# Reading the interface between a minibinder and a response regulator

The target is a response regulator, possibly just one domain of the full protein. The site combines helical surface with neighboring loops and presents both nonpolar and charged side chains. The binder is a 67-residue minibinder that meets it with two helices.

Target sequence: MSGAATSKLRPRRVLVVEDEYLLAVDLARSLERFGAEVLGPVATVEEALAMIKDAKVIDGAVLDINLNGVPVYPVAEALQQRGAPFIFASGYDATAVPARFDSIPRVPKPVDTEALARRLMAFTITDASPDD

Starting binder sequence: SRRLRREEAEVRRDLAEIPRQAPKIARRIEESKDPRSRRLYKRQFRRGAPLYPRKQAELRRLRAELQ

Folding the sequences together gives this model.
């Protein structure tokens, strides 16, 4: 009896870590239009780490590389430890990221939040890796 | 309750952020030479602007519940 609910209706849970409030709202709305449950948005490393610790499931995330001057990398490391896929958002003045994140996709700002949401949902559909 | 106080603090934060960030987005619209970037910033502004009066009403409701 419960199989139908588990096969079709669980929303994907996507974490948004972004300090620019209006961008965060835009991202959340785009993700919700694709059927995601948005975790956050949260604006700081500390809030993001707390969300990761408390969340039972994280199917994907989008992380602003720079959170009001603070690098997001501890959050990226926590997501990797969970096996949760994620994408970096960066400004036009791209900051070099540590080599351990070279394989992580990056999108420039201004973010096309509907294109990004579609990409994040593709991460989480079957095995989170549509193209290896 | 702790949940209501947390919700009230989140709404207060949102109400502070909208007027702080709206001029920044307006400036980005004016300064963008690329039509695609300008459209994306305009969408961002249009999605955010209606939230202010909704958040004001929500804050009033939460404060009444917390009395």
């Amino acid at each position: 009896m419960s199989g139908a609910a588990t096969s079709k209706l669980r929303p994907r849970r996507v974490l948004v870590v972004e300090d620019e409030y209006l961008l965060a709202v835009d991202l959340a709305r785009s993700l919700e239009r694709f059927g995601a449950e948005v975790l956050g948005p949260v604006a700081t490393v500390e809030e993001a780490l707390a969300m990761i610790k408390d969340a039972k499931v994280i199917d994907g995330a989008v992380l602003d590389i720079n959170l009001n001057g603070v690098p997001v990398y501890p959050v990226a490391e926590a997501l990797q430890q969970r096996g949760a896929p994620f994408i970096f958002a960066s400004g036009y003045d791209a900051t070099a990221v540590p080599a351990r994140f070279d394989s992580i996709p990056r999108v420039p700002k201004p973010v096309d939040t509907e294109a990004l949401a579609r990409r994040l949902m593709a991460f989480t559909i079957t095995d989170a890796s549509p193209d290896d | 309750s702790r949940r209501l106080r947390r919700e009230e603090a989140e709404v207060r934060r949102d109400l502070a952020e909208i007027p702080r960030q709206a001029p920044k987005i307006a400036r980005r619209i004016e300064e963008s030479k690329d039509p695609r970037s300008r459209r994306l910033y305009k969408r961002q502004f249009r999605r955010g602007a209606p939230l202010y009066p909704r958040k004001q009403a929500e804050l009033r409701r939460l404060r009444a519940e917390l009395q």

All structures and binding outcomes here come from computer prediction, not from measurement. Each design adds substitutions to the best design so far, called the incumbent, and is compared with it.

## E17Q

E17, in the binder's first helix, rests against target Y21. How is E17Q expected to bind relative to the starting design?

Likely about the same, so the incumbent stays. Q17 still rests against the tyrosine. Glutamine keeps the shape of glutamate without the charge, which suggests that the charge matters little here.

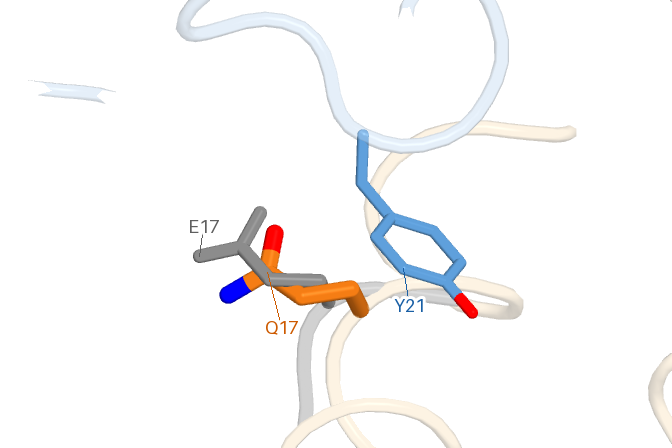
E17Q beside target Y21, with the old side chain in gray, the new one in orange and target residues in blue. Here and below, any dashes link polar atoms that lie close in one sampled model; the text goes by what most predictions agree on, which may be fewer bonds.

## R13K

Binder R13, also in the first helix, has no lasting contact with the target. Is the binder predicted to attach better after R13K?

No, about as before, and the substitution is not kept. K13 makes no lasting contact either. Exchanging one long, positive side chain for another probably changes little that the target can sense.

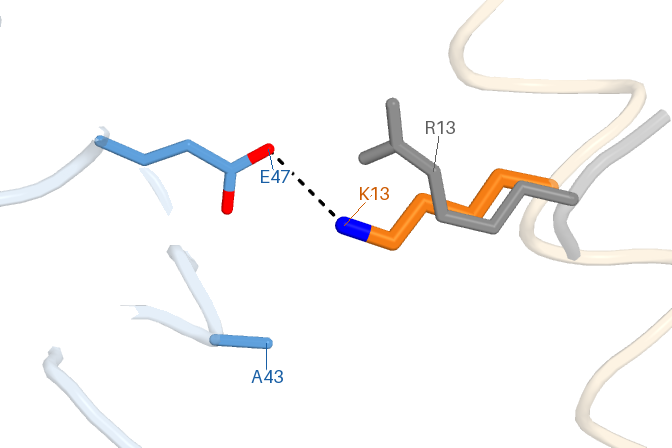
R13K with target A43 and E47.

## Q44R and R54E

In the binder's second helix, Q44 lies against target L22 and L23, while R54 has no steady partner. Do Q44R and R54E leave predicted binding unchanged?

No, it goes up, and this design becomes the incumbent. R44 keeps the leucine contacts while adding a salt bridge to target E20 and a hydrogen bond to the backbone of target V111. E54 forms a salt bridge with target R29. Arginine plausibly suits position 44 because its stem can cover nonpolar surface while its tip reaches polar partners. Both substitutions add a charge pair, so neither can take sole credit.

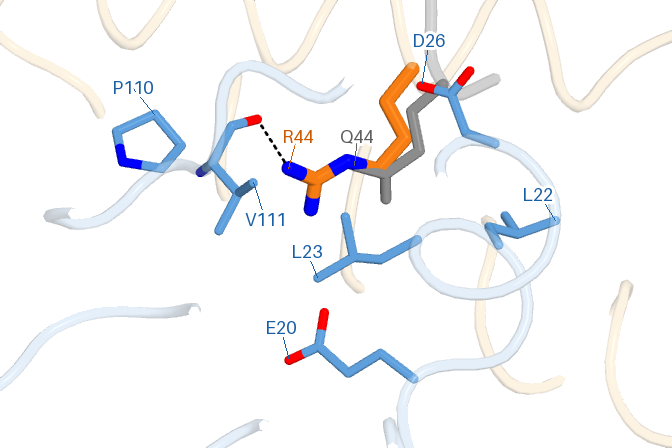
Q44R among target E20, L22, L23, D26, P110 and V111.

## Q21E

Binder Q21, in the first helix, nestles against target E20, Y21 and L22 and hydrogen-bonds to the backbone of the latter two. What is the expected effect of Q21E?

Binding is likely comparable, and the incumbent stands. E21 preserves the packing and the hydrogen bonds. Both side chains can accept hydrogen bonds from backbone NH groups, which may make them interchangeable despite the acidic target E20 nearby.

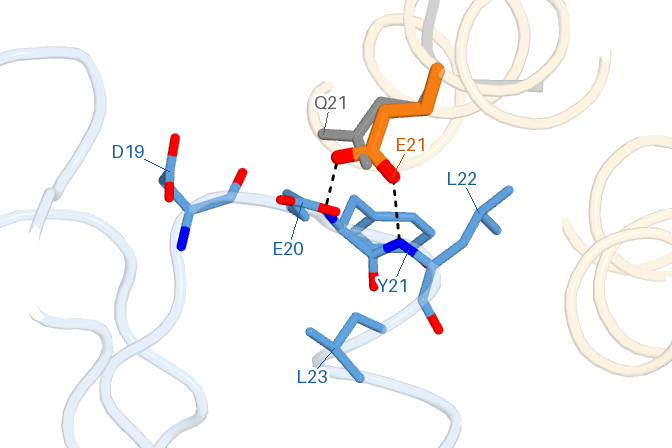
Q21E beside target D19, E20, Y21, L22 and L23.

## D14G

Binder D14, in the first helix, contacts target Y21 and hydrogen-bonds to it. Does the modelled binder attach better after D14G?

Yes, it does, and D14G joins Q44R and R54E in the incumbent. G14 only grazes the tyrosine, but binder K55, in the second helix, now hydrogen-bonds to it. Removing the aspartate may free the tyrosine for a better partner, enough to outweigh glycine's usual cost to a helix.

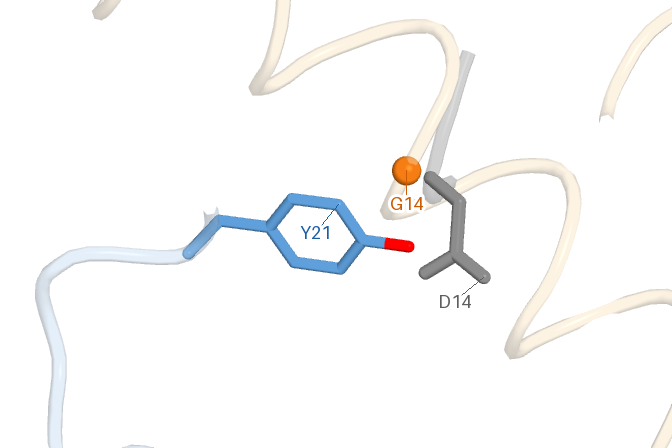
D14G next to target Y21.

## L51F

Binder L51, in the second helix, sits against target V25. Is predicted binding the same after L51F?

No, it falls sharply, and L51 stays. F51 touches target R29 as well as V25, but the hydrogen bond from binder K55 to target Y21 disappears. The larger, rigid ring may shift the fit of this helix, so touching more of the target need not help.

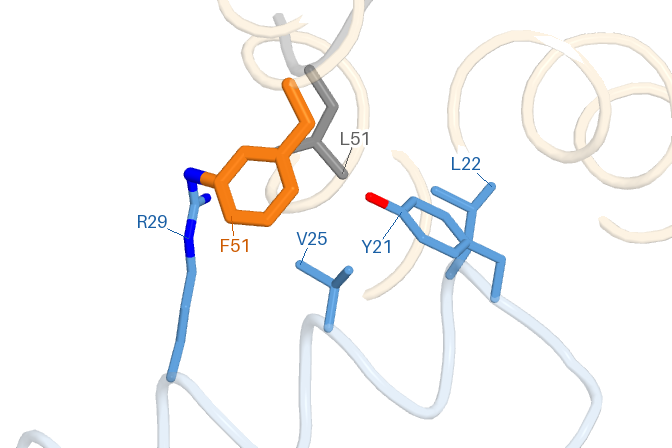
L51F with target Y21, L22, V25 and R29.

## I18M and Y41F

Binder I18, in the first helix, leans on target Y21, and binder Y41, in the second, covers target P110. How should I18M with Y41F compare with the incumbent?

Binding is predicted to be much weaker, and both are dropped. The variant has no reliable placement on the target, so its contacts cannot be read. Methionine is more flexible than isoleucine, and phenylalanine lacks tyrosine's hydroxyl, but either change could be responsible.

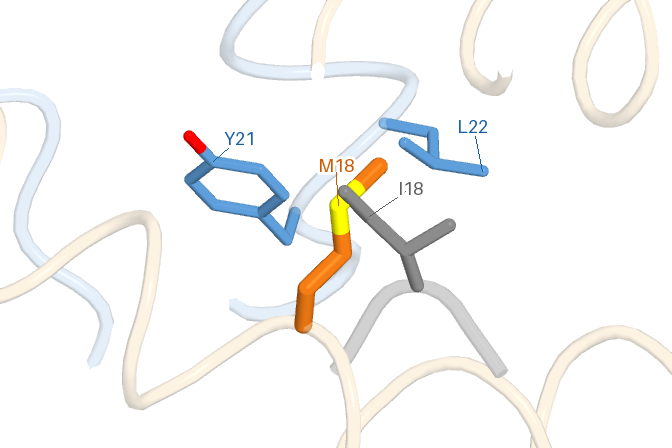
I18M near target Y21 and L22.

## E17M and Q21F

Binder E17 touches target Y21, while binder Q21 fits against target E20, Y21 and L22 and bonds to the backbone there. Would E17M with Q21F be expected to attach better?

No, far less well, so the incumbent remains. The prediction settles on no convincing arrangement. A phenylalanine side chain cannot make the hydrogen bonds that glutamine and glutamate make at position 21. That is a plausible cause, although E17M may contribute.

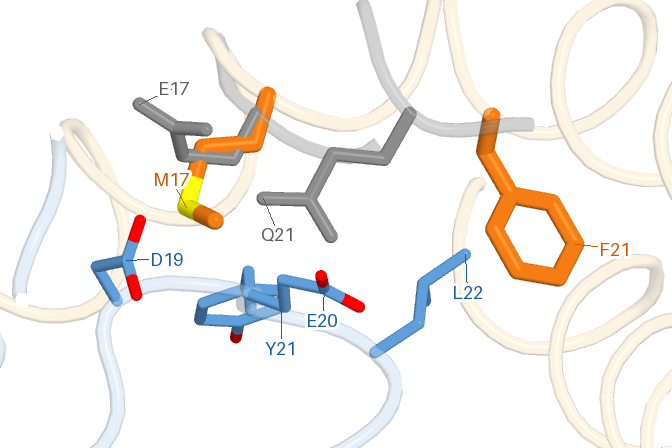
Q21F and E17M overlaid on the incumbent's pose, with target D19, E20, Y21 and L22.

## I18V and R36L

Binder I18 contacts target Y21, and binder R36, in the second helix, only brushes target P110 and D112. Do I18V and R36L leave computed binding where it was?

No, it drops steeply, and neither is kept. How the variant would dock is uncertain. Valine may be too short to support the tyrosine, or the loss of a positive charge near target D112 may matter.

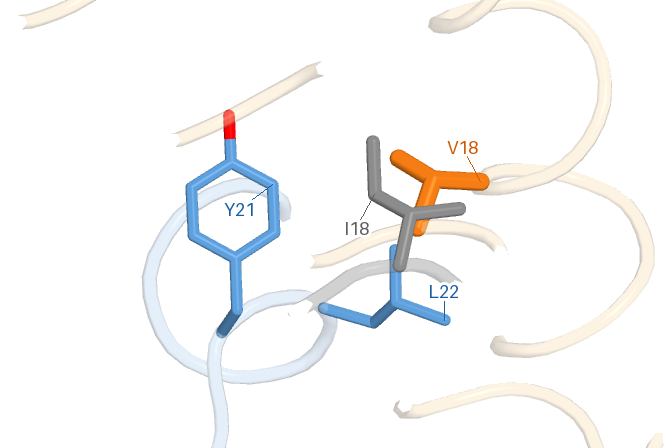
I18V near target Y21 and L22.

## I18L and L40F

Binder I18 meets target Y21, while binder L40, in the second helix, lies on target P110 and D112. What outcome is expected from I18L with L40F?

Binding is likely to be severely impaired, and the incumbent holds. No trustworthy complex emerges. Leucine branches differently from isoleucine, and phenylalanine may crowd the target loop. Every replacement of I18 so far has had a companion substitution, so the case for isoleucine is only suggestive.

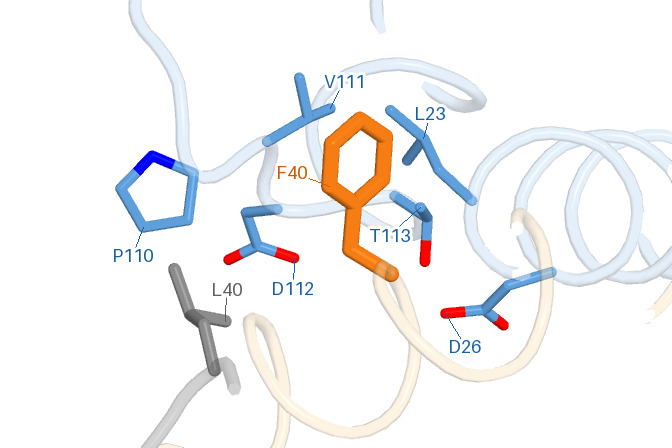
L40F overlaid on the incumbent's pose, with target L23, D26 and P110 through T113.

## E17T and R36A

Binder E17 rests on target Y21, and binder R36 just reaches target P110 and D112. Is attachment predicted to improve with E17T and R36A?

No, it is much poorer, and both are discarded. T17 still touches the tyrosine, while A36 loses steady contact with the target. Binder R43 gains contact with target E114, and binder R47 gains a hydrogen bond to target S30. These contacts do not explain so large a decline. Threonine's weak preference for helices or the missing positive charge might contribute.

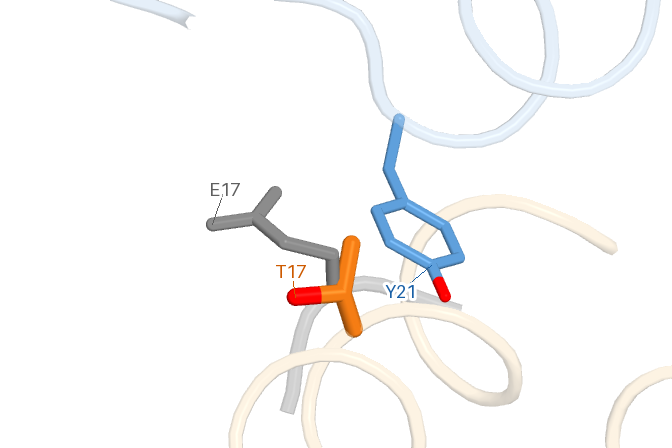
E17T beside target Y21.

## Q21R and L51F

Binder Q21 hydrogen-bonds to the backbone of target Y21 and L22, and binder L51 touches target V25. Does predicted binding stay level with Q21R and L51F?

No, it goes far down, so the incumbent is retained. The variant cannot be placed with confidence. Arginine is poorly suited to accepting hydrogen bonds, but L51F alone already causes a large predicted loss, so this design says little about Q21R.

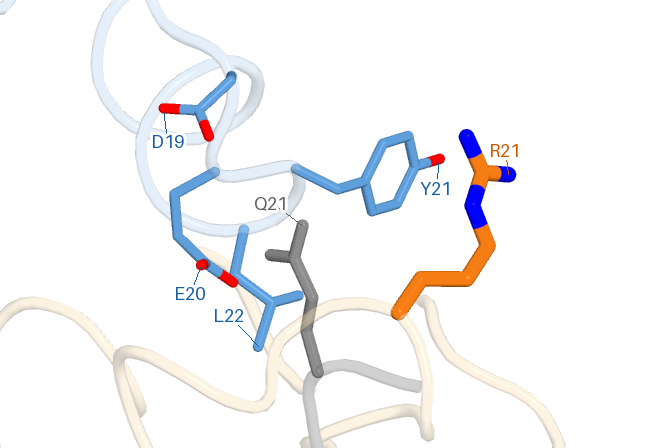
Q21R beside target D19, E20, Y21 and L22.

## L40A

Binder L40 lies across target P110 and D112. How is L40A expected to compare with the incumbent?

It likely binds far more weakly, and L40 stays. A40 has no lasting contact with the target. Because this substitution comes alone, it is good evidence that the leucine matters, probably by covering nonpolar loop surface that alanine cannot reach.

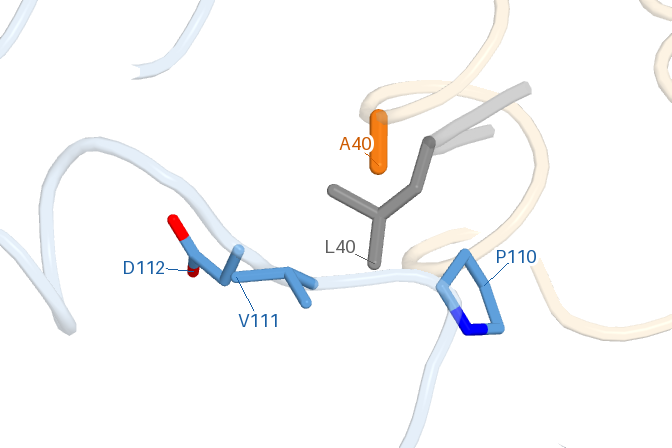
L40A facing target P110, V111 and D112.

## Q21V and L40Y

Binder Q21 fits against target E20, Y21 and L22, and binder L40 meets the target loop at P110 and D112. Should the modelled binder attach better with Q21V and L40Y?

No, much less well, and neither is carried forward. There is no dependable pose to inspect. Valine gives up side-chain hydrogen bonding, and tyrosine may be too bulky for the leucine's place, but the effects cannot be separated.

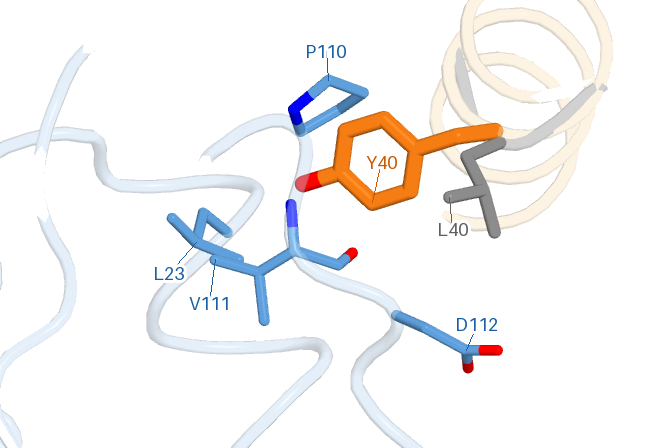
L40Y overlaid on the incumbent's pose, with target L23, P110, V111 and D112.

## R12I and Q21E

Binder R12, in the first helix, has no steady target contact, while binder Q21 packs and hydrogen-bonds at target Y21 and L22. Do R12I and Q21E leave expected binding unchanged?

No, it rises, and both enter the incumbent. I12 also stays clear of the target. E21 keeps the backbone hydrogen bonds and the packing on target E20 and Y21, though it no longer packs against L22. The contacts do not account for the gain. Q21E alone was neutral before D14G was added, so R12I may act indirectly, or glutamate may suit the newer background.

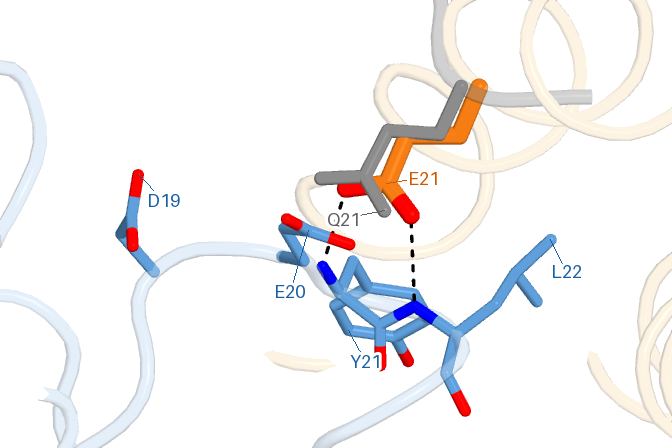
Q21E beside target D19, E20, Y21, L22 and L23.

## R47F and K55R

In the second helix, binder R47 forms salt bridges with target D26 and E114 but lies near the positive target R33. Binder K55 contacts and hydrogen-bonds to target Y21. What is expected of R47F with K55R?

Binding is likely much impaired, and the incumbent is unchanged. The prediction offers no credible docking. Phenylalanine cannot form salt bridges, and arginine changes the geometry offered to the tyrosine, but this design alone cannot tell which matters.

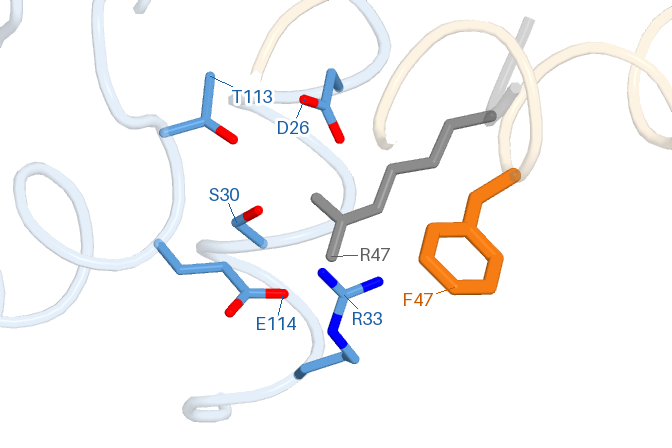
R47F overlaid on the incumbent's pose, with target D26, S30, R33, T113 and E114.

## R47F

Binder R47 pairs with target D26 and E114, close to target R33. Is the binder predicted to attach better with R47F alone?

No, about as before, so R47 stays. F47 settles against target L22, V25, D26 and R29. This packing, together with relief from repulsion by R33, may offset the lost salt bridges. The preceding design's decline therefore points to K55R, alone or in combination with R47F.

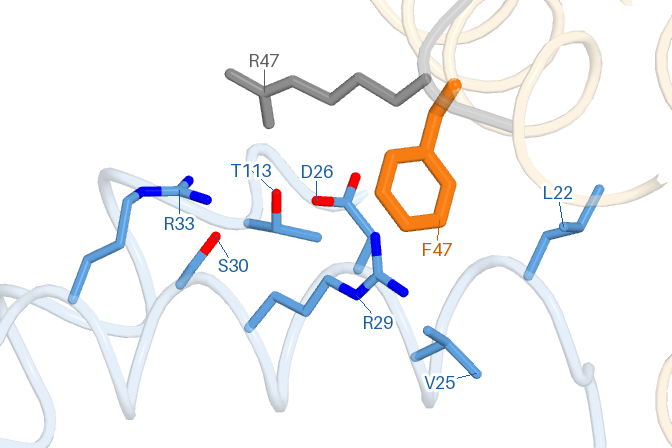
R47F among target L22, V25, D26, R29, S30, R33 and T113.

## I25T and R47F

Binder I25, in the first helix, presses on target L22, and binder R47 bridges to target D26 and E114. Does computed binding hold steady with I25T and R47F?

No, it falls a long way, and neither is adopted. No reliable pose is found. Since R47F alone is tolerated, suspicion falls on I25T, at least in this pairing. The smaller, polar threonine probably covers the target leucine poorly.

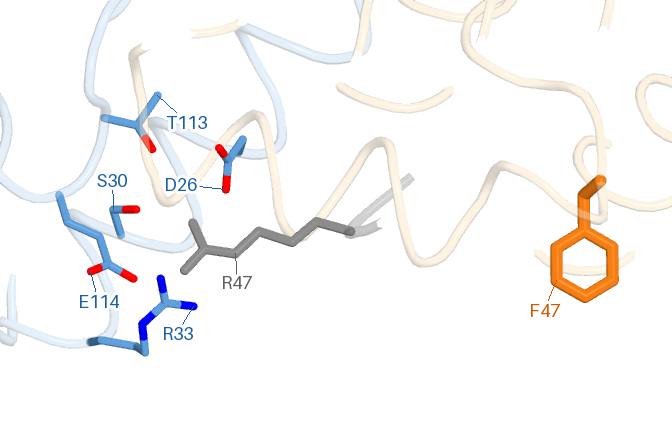
R47F overlaid on the incumbent's pose, with target D26, S30, R33, T113 and E114.

## The best design

The best design carries R12I, D14G, Q21E, Q44R and R54E. It is predicted to bind far better than the starting design, with a confidently modelled interface.

Final binder sequence: SRRLRREEAEVIRGLAEIPREAPKIARRIEESKDPRSRRLYKRRFRRGAPLYPEKQAELRRLRAELQ

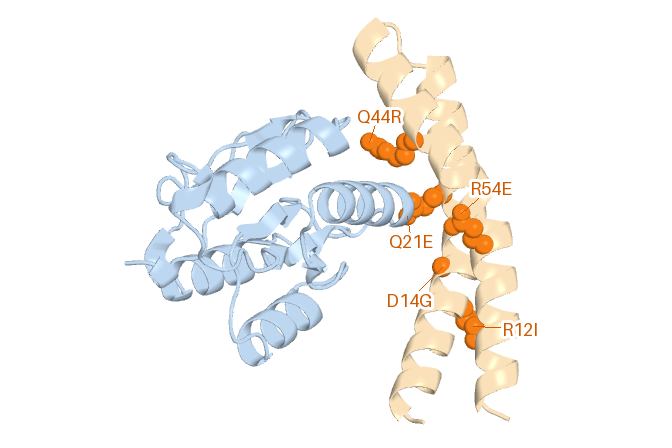
The whole final complex, with the target in pale blue, the binder in pale orange and the side chains that differ from the start as orange spheres.

## What this target wants from a binder

Around target Y21 and L22, the predictions favor glutamate or glutamine at binder position 21 to hydrogen-bond with the backbone. They prefer glycine to aspartate at 14, with binder K55 reaching the tyrosine, and accept glutamate or glutamine at 17. Binder I18 and I25 supply nonpolar packing, although the evidence for them comes from paired substitutions.

Along the second helix, the predictions favor leucine at binder position 40 against target P110 and at 51 against target V25, with binder Y41 also covering the proline. Binder R44 and E54, favored as a pair, complement target E20 and R29. Binder R28 and R43 add untested salt bridges to target E20 and D112. Position 47 accepts either arginine's charge pairing or phenylalanine's packing.

The clearest changes to avoid are shrinking binder L40 to alanine and enlarging binder L51 to phenylalanine. Paired results also counsel caution with K55R, I25T, aromatics at 40, nonpolar residues at 21, and replacing I18 or R36.